Student: What is the starting design, and how does it sit on its target?

The target is a SnoaL-like domain protein from Rhodobacterales: MTTERARRVEWMAKEHAAAWSEGASQKIAELFAEHGTISVNGGEPHVGRAAIGENAKELLATFPGLVVHCRETRHAGDRAVFIWTLEGNHAETGNFVSLAGWHEWELNDDMQVKRCCGFFDAGDLERQIKGK

The binder is an antibody Fv: VH: QVQLVQSGAEVKKPGASVKVSCKASGYDFTRNHMHWVRQAPGQGLEWMGETYPGDGKTTYNEKFKGKATMTRDTSTSTAYMELSSLRSEDTAVYYCTIKDRYTDKSGYWGQGTLVTVSS VL: DIVMTQTPLSLSVTPGQPASISCRSSQSVEFLGMFDNLEWYLQKPGQSPKLLIYKATDRASGVPDRFSGSGSGTDFTLKISRVEAEDVGVYYCFQRKASSSTFGQGTKLEIK

Predicted starting complex, target first:
Amino acid sequence: MTTERARRVEWMAKEHAAAWSEGASQKIAELFAEHGTISVNGGEPHVGRAAIGENAKELLATFPGLVVHCRETRHAGDRAVFIWTLEGNHAETGNFVSLAGWHEWELNDDMQVKRCCGFFDAGDLERQIKGK
Amino acid sequence: QVQLVQSGAEVKKPGASVKVSCKASGYDFTRNHMHWVRQAPGQGLEWMGETYPGDGKTTYNEKFKGKATMTRDTSTSTAYMELSSLRSEDTAVYYCTIKDRYTDKSGYWGQGTLVTVSS
Amino acid sequence: DIVMTQTPLSLSVTPGQPASISCRSSQSVEFLGMFDNLEWYLQKPGQSPKLLIYKATDRASGVPDRFSGSGSGTDFTLKISRVEAEDVGVYYCFQRKASSSTFGQGTKLEIK
Repeated sequence: MTTERARRVEWMAKEHAAAWSEGASQKIAELFAEHGTISVNGGEPHVGRAAIGENAKELLATFPGLVVHCRETRHAGDRAVFIWTLEGNHAETGNFVSLAGWHEWELNDDMQVKRCCGFFDAGDLERQIKGK
Repeated sequence: QVQLVQSGAEVKKPGASVKVSCKASGYDFTRNHMHWVRQAPGQGLEWMGETYPGDGKTTYNEKFKGKATMTRDTSTSTAYMELSSLRSEDTAVYYCTIKDRYTDKSGYWGQGTLVTVSS
Repeated sequence: DIVMTQTPLSLSVTPGQPASISCRSSQSVEFLGMFDNLEWYLQKPGQSPKLLIYKATDRASGVPDRFSGSGSGTDFTLKISRVEAEDVGVYYCFQRKASSSTFGQGTKLEIK
């Protein structure tokens, strides 16, 4: 039970990272429950698959050809942590960025994400975008 | 020093097309998105779309897909916006605009081009 | 598409008095928890629009400090601490995303 759930969480995280790396905003949104949410760095949540897909499209447009790697996963009950790295070039400045961060997931009974909170160092990202 | 200079006013009949130009100077034309905005008489501003002049990739407001065509000529640093199958409701002032890519503090607008569509 | 809703649509202010304009977006305009993709523009009669505020809170070059922006996510406010005659015109909020951009309906400010 726990080992099977751990393998499923790892598979979800790897598929999600692949969806980001493929630029597949619909696949990115399909990780989530119909009314699932994502918030980043404590900001306003994006609610529902349509909004989550539009948020993904915005990030993909900002960093064309971005690559996301799943580095680790953890889980406990209906909660999971997806530890990722992200790299790419900023569309406007051309500068290379490389980030580490994580998602905290709350899962429903169908193993869809009903709440996601994403975290990374926003100040560091801004410095890298400007080439500092 | 940044300037966006647009082509002059046009009067057109319904069914015709019009091509508005926006000549840019004072910055790297290929590395700043060029936006097009319209304003019908007595109405608010309406975003039409944008072009990245470096590769010519364009994002249209869905309302204007099939109606507007945005292009550029990097050799002359000029952006173009063409409207097809003109109708009277296309009467408006059309603006080009950019945001300074090196600072967030500045934006620049063309002087506007009045397009009048009347029978 | 993100809908930007301004209130009020019209505002009449005695010179020297404050003014406040609200802008609400149908979805968050926050970029990655870094800043809000929200701008304020003023279009004076017969002129092209001019940038007043970017990133929801930051004044553009040359904009007097009587103009201030506040808010985050979906709810934003432009304030003028003391309205002057030169402030007459139409104020627009504008969300600027890489995939799509949208203006609010505009708020006409007049001197009473």

Tutor: H: marks the heavy chain and L: the light, each numbered sequentially, and unprefixed residues belong to the target. All effects on binding are estimated from modeled structures and are untested by experiment.

The light chain makes most of the contact. In CDR-L1, L:E30 lies against G43 and hydrogen-bonds to the E44 backbone, L:F31 rests on E58 and T62, L:L32 meets L59 and F120, and L:M34 covers A122, L125 and E126. L:K55 forms a salt bridge with E126, though it is also near the positive K130. CDR-L3 gathers around E58, and H:R31 hydrogen-bonds to the T93 backbone.

Student: What verdict would you give L:L32F for binding the target?

Tutor: Unfavorable; predicted binding goes down. The leucine nestles against L59 and F120 while its backbone hydrogen-bonds to N41. With phenylalanine, the model finds no reliable placement for the antibody. A rigid ring may be too bulky here, so the parent sequence keeps leucine.

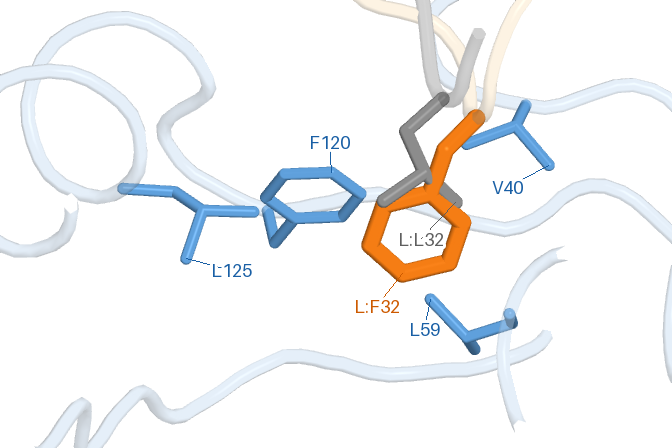
L:L32F near the target's V40, L59, F120 and L125, with the old side chain gray, the new one orange and target residues blue. Dashes in these pictures mark polar contacts in a single prediction; the text goes by what most predictions agree on, which may be fewer bonds.

Student: Does H:Y52T together with L:F31W reduce binding?

Tutor: Yes, the pair is predicted to reduce it. In the parent sequence, H:Y52 only grazes A91, and L:F31 lies on E58 and T62. After one ring is removed and the other enlarged, the binding arrangement is uncertain. This design cannot tell us which replacement is responsible, and neither is kept.

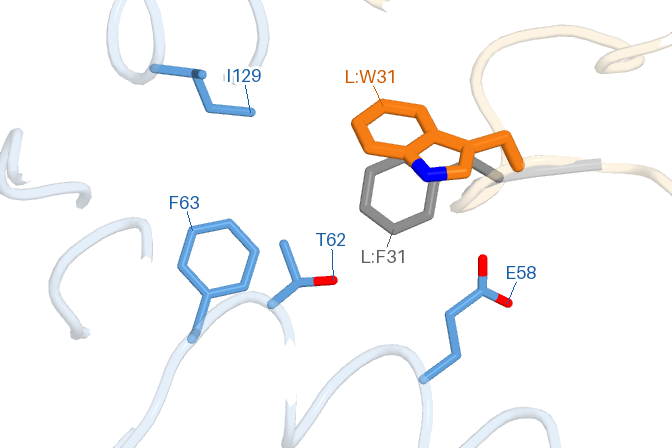
L:F31W with the target's E58, T62, F63 and I129.

Student: Does the L:S99A variant still hold onto the target as well as before?

Tutor: No, it is expected to hold on less well. The serine hydrogen-bonds to E58 through both its backbone and its side chain. Alanine lacks the hydroxyl, and the complex no longer settles into a trustworthy pose. That suggests a small hydrogen-bond donor suits this acidic helix, and serine stays.

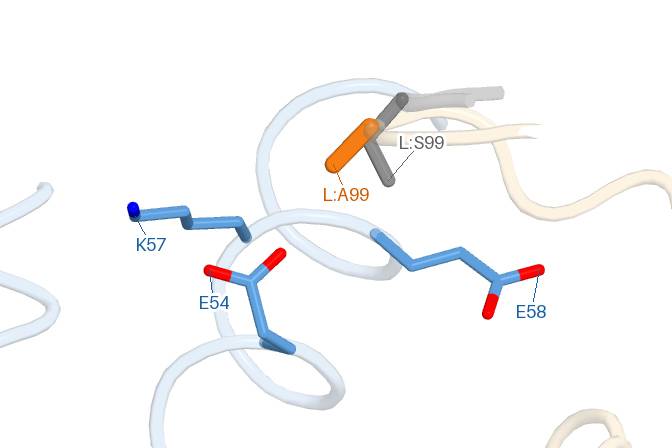
L:S99A beside the target's E54, K57 and E58.

Student: What does L:E30D combined with L:M34I do to binding?

Tutor: It strengthens predicted binding. The shorter aspartate still lies against G43 but gives up the hydrogen bond to E44. Isoleucine keeps A122 and E126 while letting go of L125. The gains appear in the heavy chain, where H:H33 hydrogen-bonds to E92 and H:Y102 meets H90 and I129. Shorter side chains may let the antibody seat differently, but the credit cannot be divided. Both enter the parent sequence.

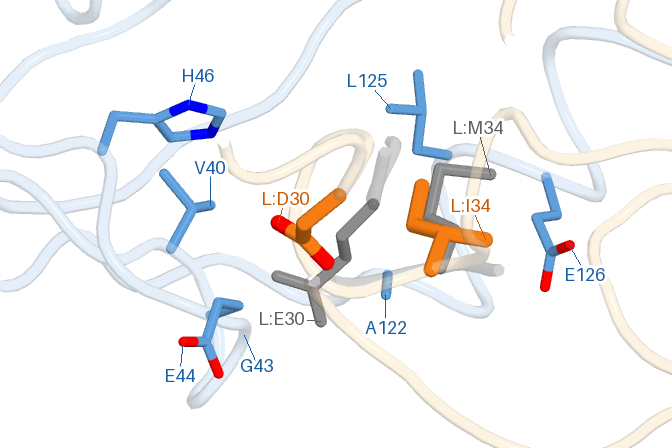
L:E30D and L:M34I among the target's V40, G43, E44, H46, A122, L125 and E126.

Student: Explain what H:D100F does to binding.

Tutor: It enhances binding in the model. The aspartate in CDR-H3 puts a negative charge close to E92. Phenylalanine removes that likely repulsion and packs against the glutamate instead. H:R31 now also leans on E92, and the H:R101 backbone hydrogen-bonds to it, while H:H33 trades its bond to E92 for contact with A61. This replacement is carried forward.

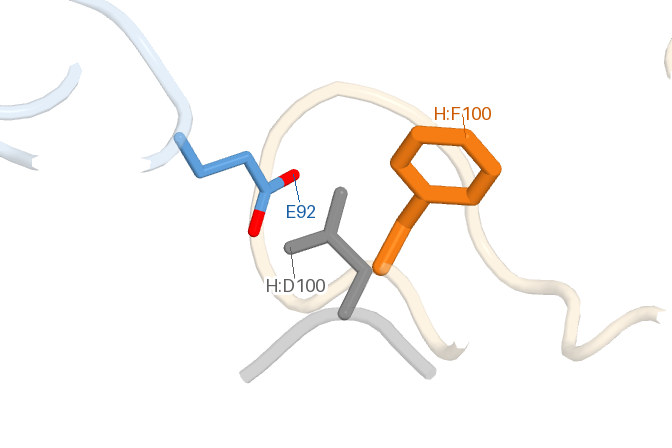
H:D100F next to the target's E92.

Student: What happens to binding when the binder carries L:F35Y?

Tutor: Predicted binding improves. Neither ring touches the target consistently, and a hydrogen bond from L:Q27 to the V47 backbone disappears, so the contacts do not explain the gain. The added hydroxyl might influence the shape of CDR-L1. Tyrosine joins the parent sequence.

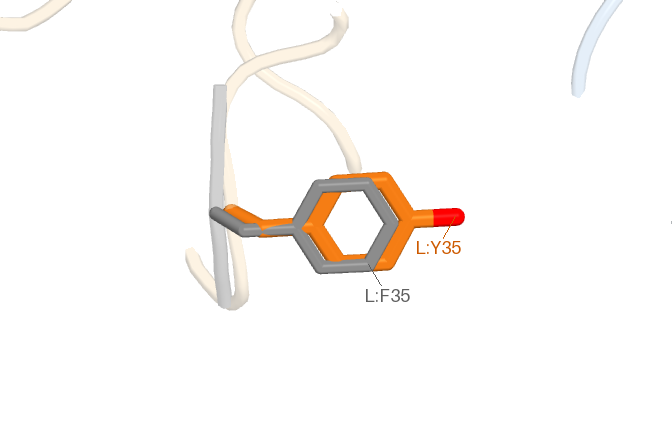
L:F35Y, with no target residue close enough to draw.

Student: How would you judge H:F100Y?

Tutor: Very unfavorable; computed binding falls a long way. Phenylalanine sits against E92, whereas tyrosine hardly reaches it. The only chemical difference is a hydroxyl, which perhaps lacks room or a partner and displaces the ring. Phenylalanine stays.

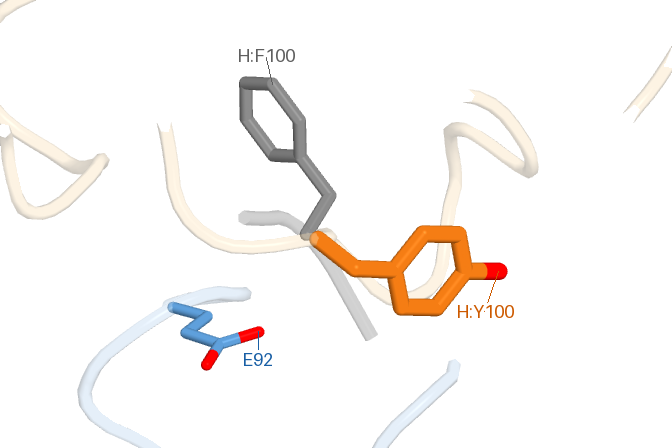
H:F100Y beside the target's E92.

Student: Does H:N32G reduce binding?

Tutor: Yes, the prediction is that it does. The asparagine in CDR-H1 only brushes E92, and glycine makes no lasting contact. H:R101 and L:R96 gain salt bridges to E92, but H:T103 loses its hydrogen bonds and packing there. A side chain at H:32 may help support the neighboring loop, so asparagine is retained.

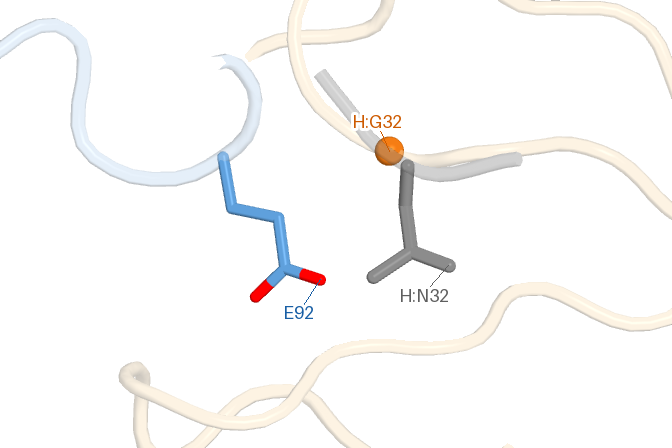
H:N32G near the target's E92.

Student: With both H:F100L and L:I34Y, does the antibody hold on as well as before?

Tutor: No, it is predicted to hold on far less well. Leucine scarcely touches E92, where phenylalanine packs. Tyrosine at L:34 adds a hydrogen bond to E126 but leaves A122. Meanwhile H:Y102 loses its own bond to E126, and H:R101 its salt bridge to E58. Either replacement could be responsible, and both are dropped.

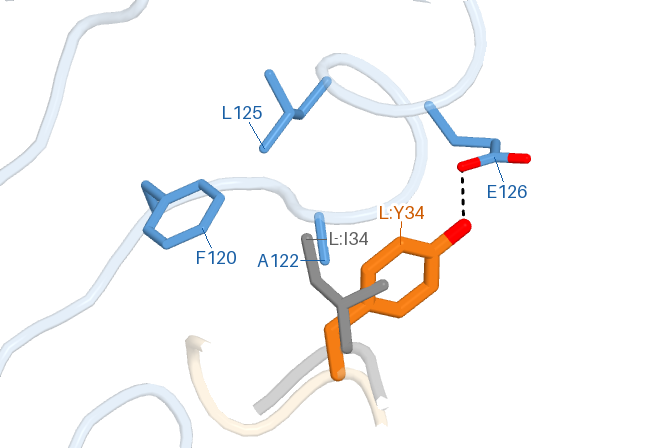
L:I34Y with the target's F120, A122, L125 and E126.

Student: What does H:D55N do to binding?

Tutor: It weakens modeled binding. The aspartate in CDR-H2 has no stable contact, and the neutral asparagine just skims P64. Across the interface, L:S28 loses its hold on E44 and H46, and L:D30 leaves G43. Local contacts offer no clear cause for those distant losses. The parent sequence keeps aspartate.

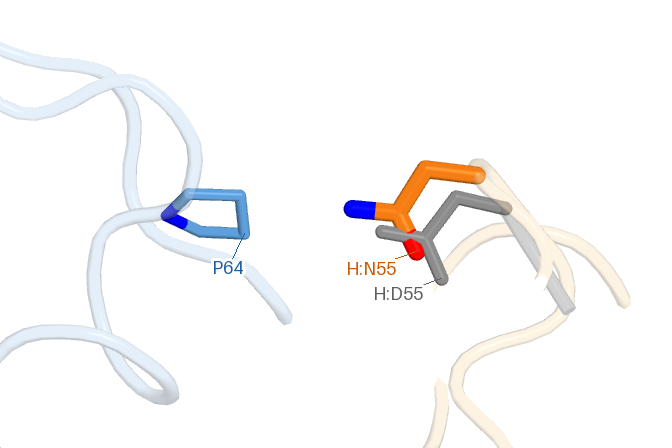
H:D55N near the target's P64.

Student: Explain what L:F31W does by itself.

Tutor: It leaves predicted binding about unchanged. Tryptophan covers E58, L59 and T62, just as phenylalanine now does, so this helix face seems to accept either ring. L:D30 gains contact with E44, while L:N37 loses a hydrogen bond to E58. This casts suspicion on H:Y52T in the earlier pair, although the parent sequence has changed since. Phenylalanine remains.

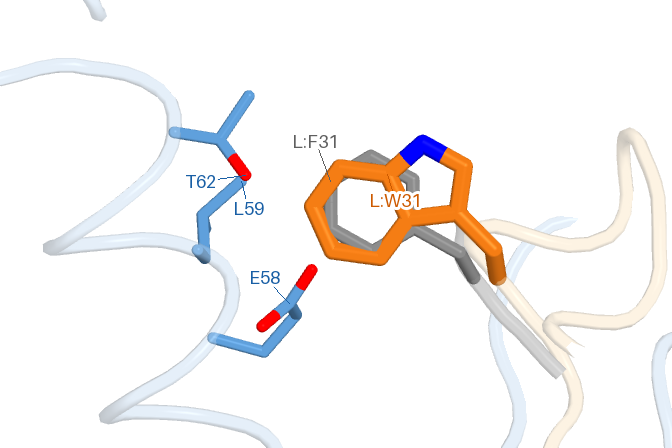
L:F31W against the target's E58, L59 and T62.

Student: What happens to binding with H:R101T?

Tutor: It is expected to deteriorate. Threonine preserves the backbone hydrogen bond to E92, but is short and uncharged and cannot make arginine's salt bridge to E58. H:Y102 gains contact with E92, while L:Q27 slips off A51 and L:S28 off E44 and H46. The cost may come from this wider loosening as well as the lost charge. Arginine is kept.

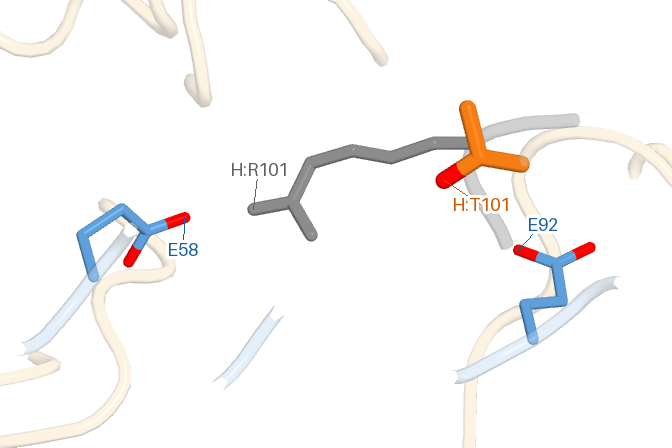
H:R101T with the target's E58 and E92.

Student: What is your verdict on L:I34V?

Tutor: Unfavorable; computed binding drops. Isoleucine spans A122 and E126, whereas valine, a carbon smaller, reaches only E126. L:K97 takes over from H:R101 in pairing with E58, and L:D30 bonds to H46, but L:S28 again loses E44 and H46. Valine may fill the space against this helix too poorly, so isoleucine stays.

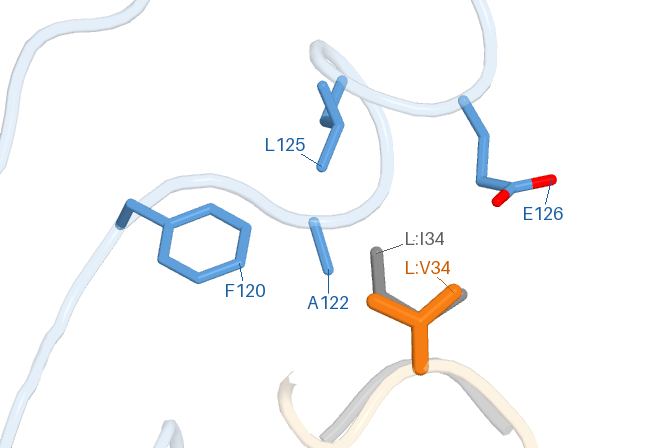
L:I34V facing the target's F120, A122, L125 and E126.

Student: Does L:S28F reduce binding?

Tutor: No, predicted binding holds. Phenylalanine lies against E44 and H46 as serine does, without the hydrogen bond to the E44 backbone. New bonds from L:D30 to H46 and L:K97 to N55 may offset losses elsewhere, including the H:R101 salt bridge. With no net gain, the parent sequence is unchanged.

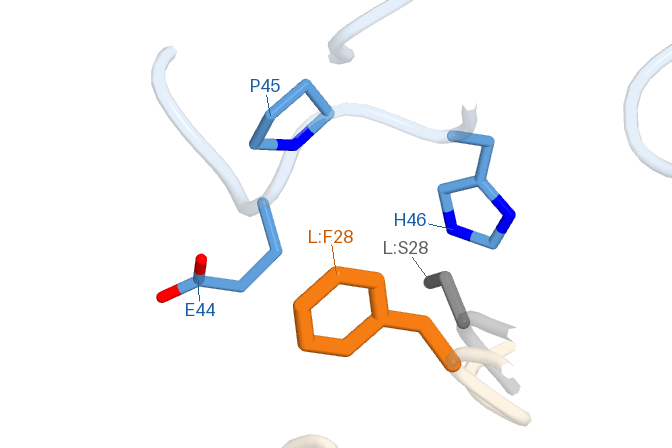
L:S28F alongside the target's E44, P45 and H46.

Student: Does the L:V29S variant hold onto the target as well as before?

Tutor: Yes, and in the model even better. Neither valine nor serine contacts the target steadily, so the effect is presumably indirect, perhaps through loop shape. CDR-L3 gains packing, with L:R96 on E58, L:K97 on N55 and L:A98 on E54. The H:R101 salt bridge, the L:N37 bond to E58 and the L:I34 contact with A122 all go, so none appears indispensable. Serine enters the parent sequence.

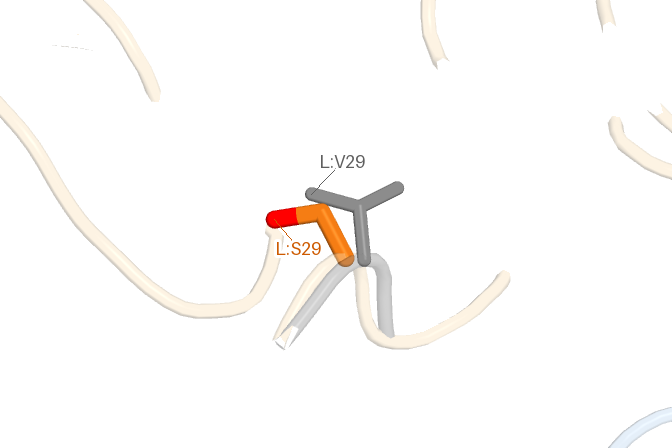
L:V29S, with no target residue near enough to show.

Student: What does H:Y52A do to binding?

Tutor: It weakens predicted binding. The tyrosine now rests on P64 and A91 and hydrogen-bonds to the A91 backbone, and alanine is too small to do either. H:P53 moves onto A91 and H:R31 bonds to T93, but H:H33 loses A61, and L:K97 loses H46 and E54. The ring seems to brace this side of the interface, and it is retained.

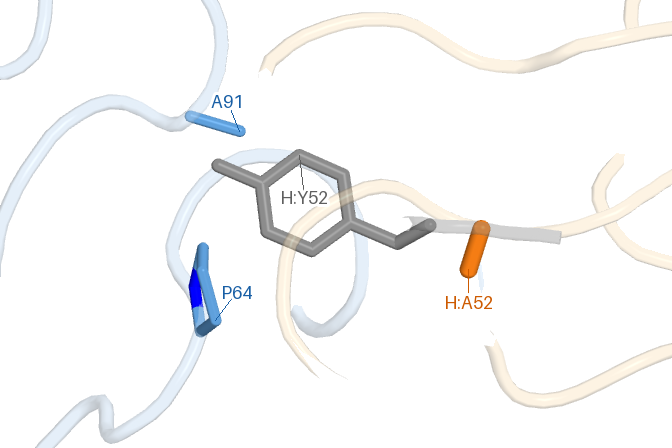
H:Y52A near the target's P64 and A91.

Student: Explain what H:N32Q does to binding.

Tutor: It leaves expected binding essentially level. Glutamine carries the same amide on a longer arm and, like asparagine, makes only glancing contact with E92. Either amide seems able to give the support that glycine cannot. Asparagine stays.

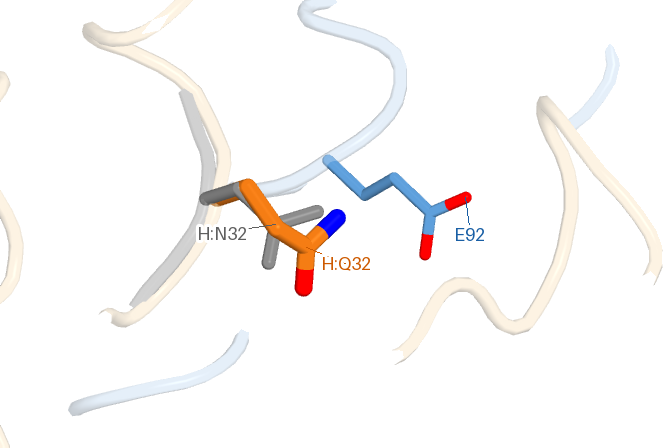
H:N32Q beside the target's E92.

Student: Which design comes out best overall?

Tutor: The one carrying H:D100F, L:V29S, L:E30D, L:M34I and L:F35Y. Its predicted binding is far better than the starting design's, and its interface is modeled with confidence.

Its sequence is: VH: QVQLVQSGAEVKKPGASVKVSCKASGYDFTRNHMHWVRQAPGQGLEWMGETYPGDGKTTYNEKFKGKATMTRDTSTSTAYMELSSLRSEDTAVYYCTIKFRYTDKSGYWGQGTLVTVSS VL: DIVMTQTPLSLSVTPGQPASISCRSSQSSDFLGIYDNLEWYLQKPGQSPKLLIYKATDRASGVPDRFSGSGSGTDFTLKISRVEAEDVGVYYCFQRKASSSTFGQGTKLEIK

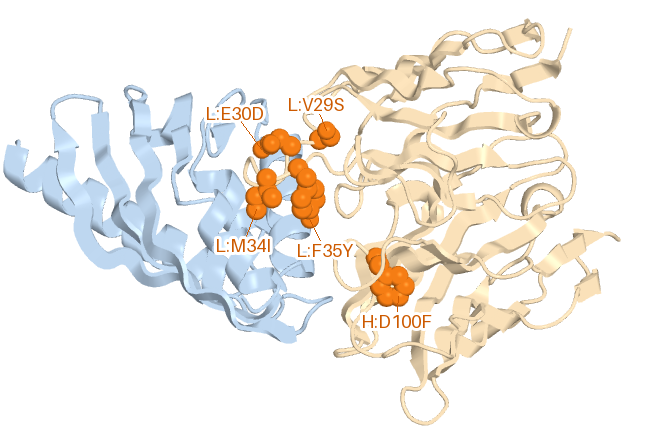
The final complex, with the target pale blue, the binder pale orange and side chains that differ from the start as orange spheres.

Student: So what does this target want from a binder?

Tutor: Around E92, the predictions favor phenylalanine at H:100, with hydrogen bonds from H:R101, H:Y102 and H:T103. H:Y102 also reaches E126, I129 and K130, and tyrosine at H:52 covers P64 and A91. They favor arginine at H:101, an amide at H:32 and aspartate at H:55, for less certain reasons.

On the light chain, they favor an aromatic ring at L:31, leucine at L:32 against L59 and F120, and isoleucine at L:34 by E126. The acidic helix bearing E54 and E58 is met by positive and hydrogen-bonding groups, notably L:R96, L:S99 and L:S100. Serine at L:29 and tyrosine at L:35 seem to help without touching the target.

They disfavor aspartate or tyrosine at H:100, phenylalanine at L:32, valine at L:34, glycine at H:32, and alanine at H:52 or L:99. Extra bulk is tolerated at L:28 and L:31, but brings no predicted gain.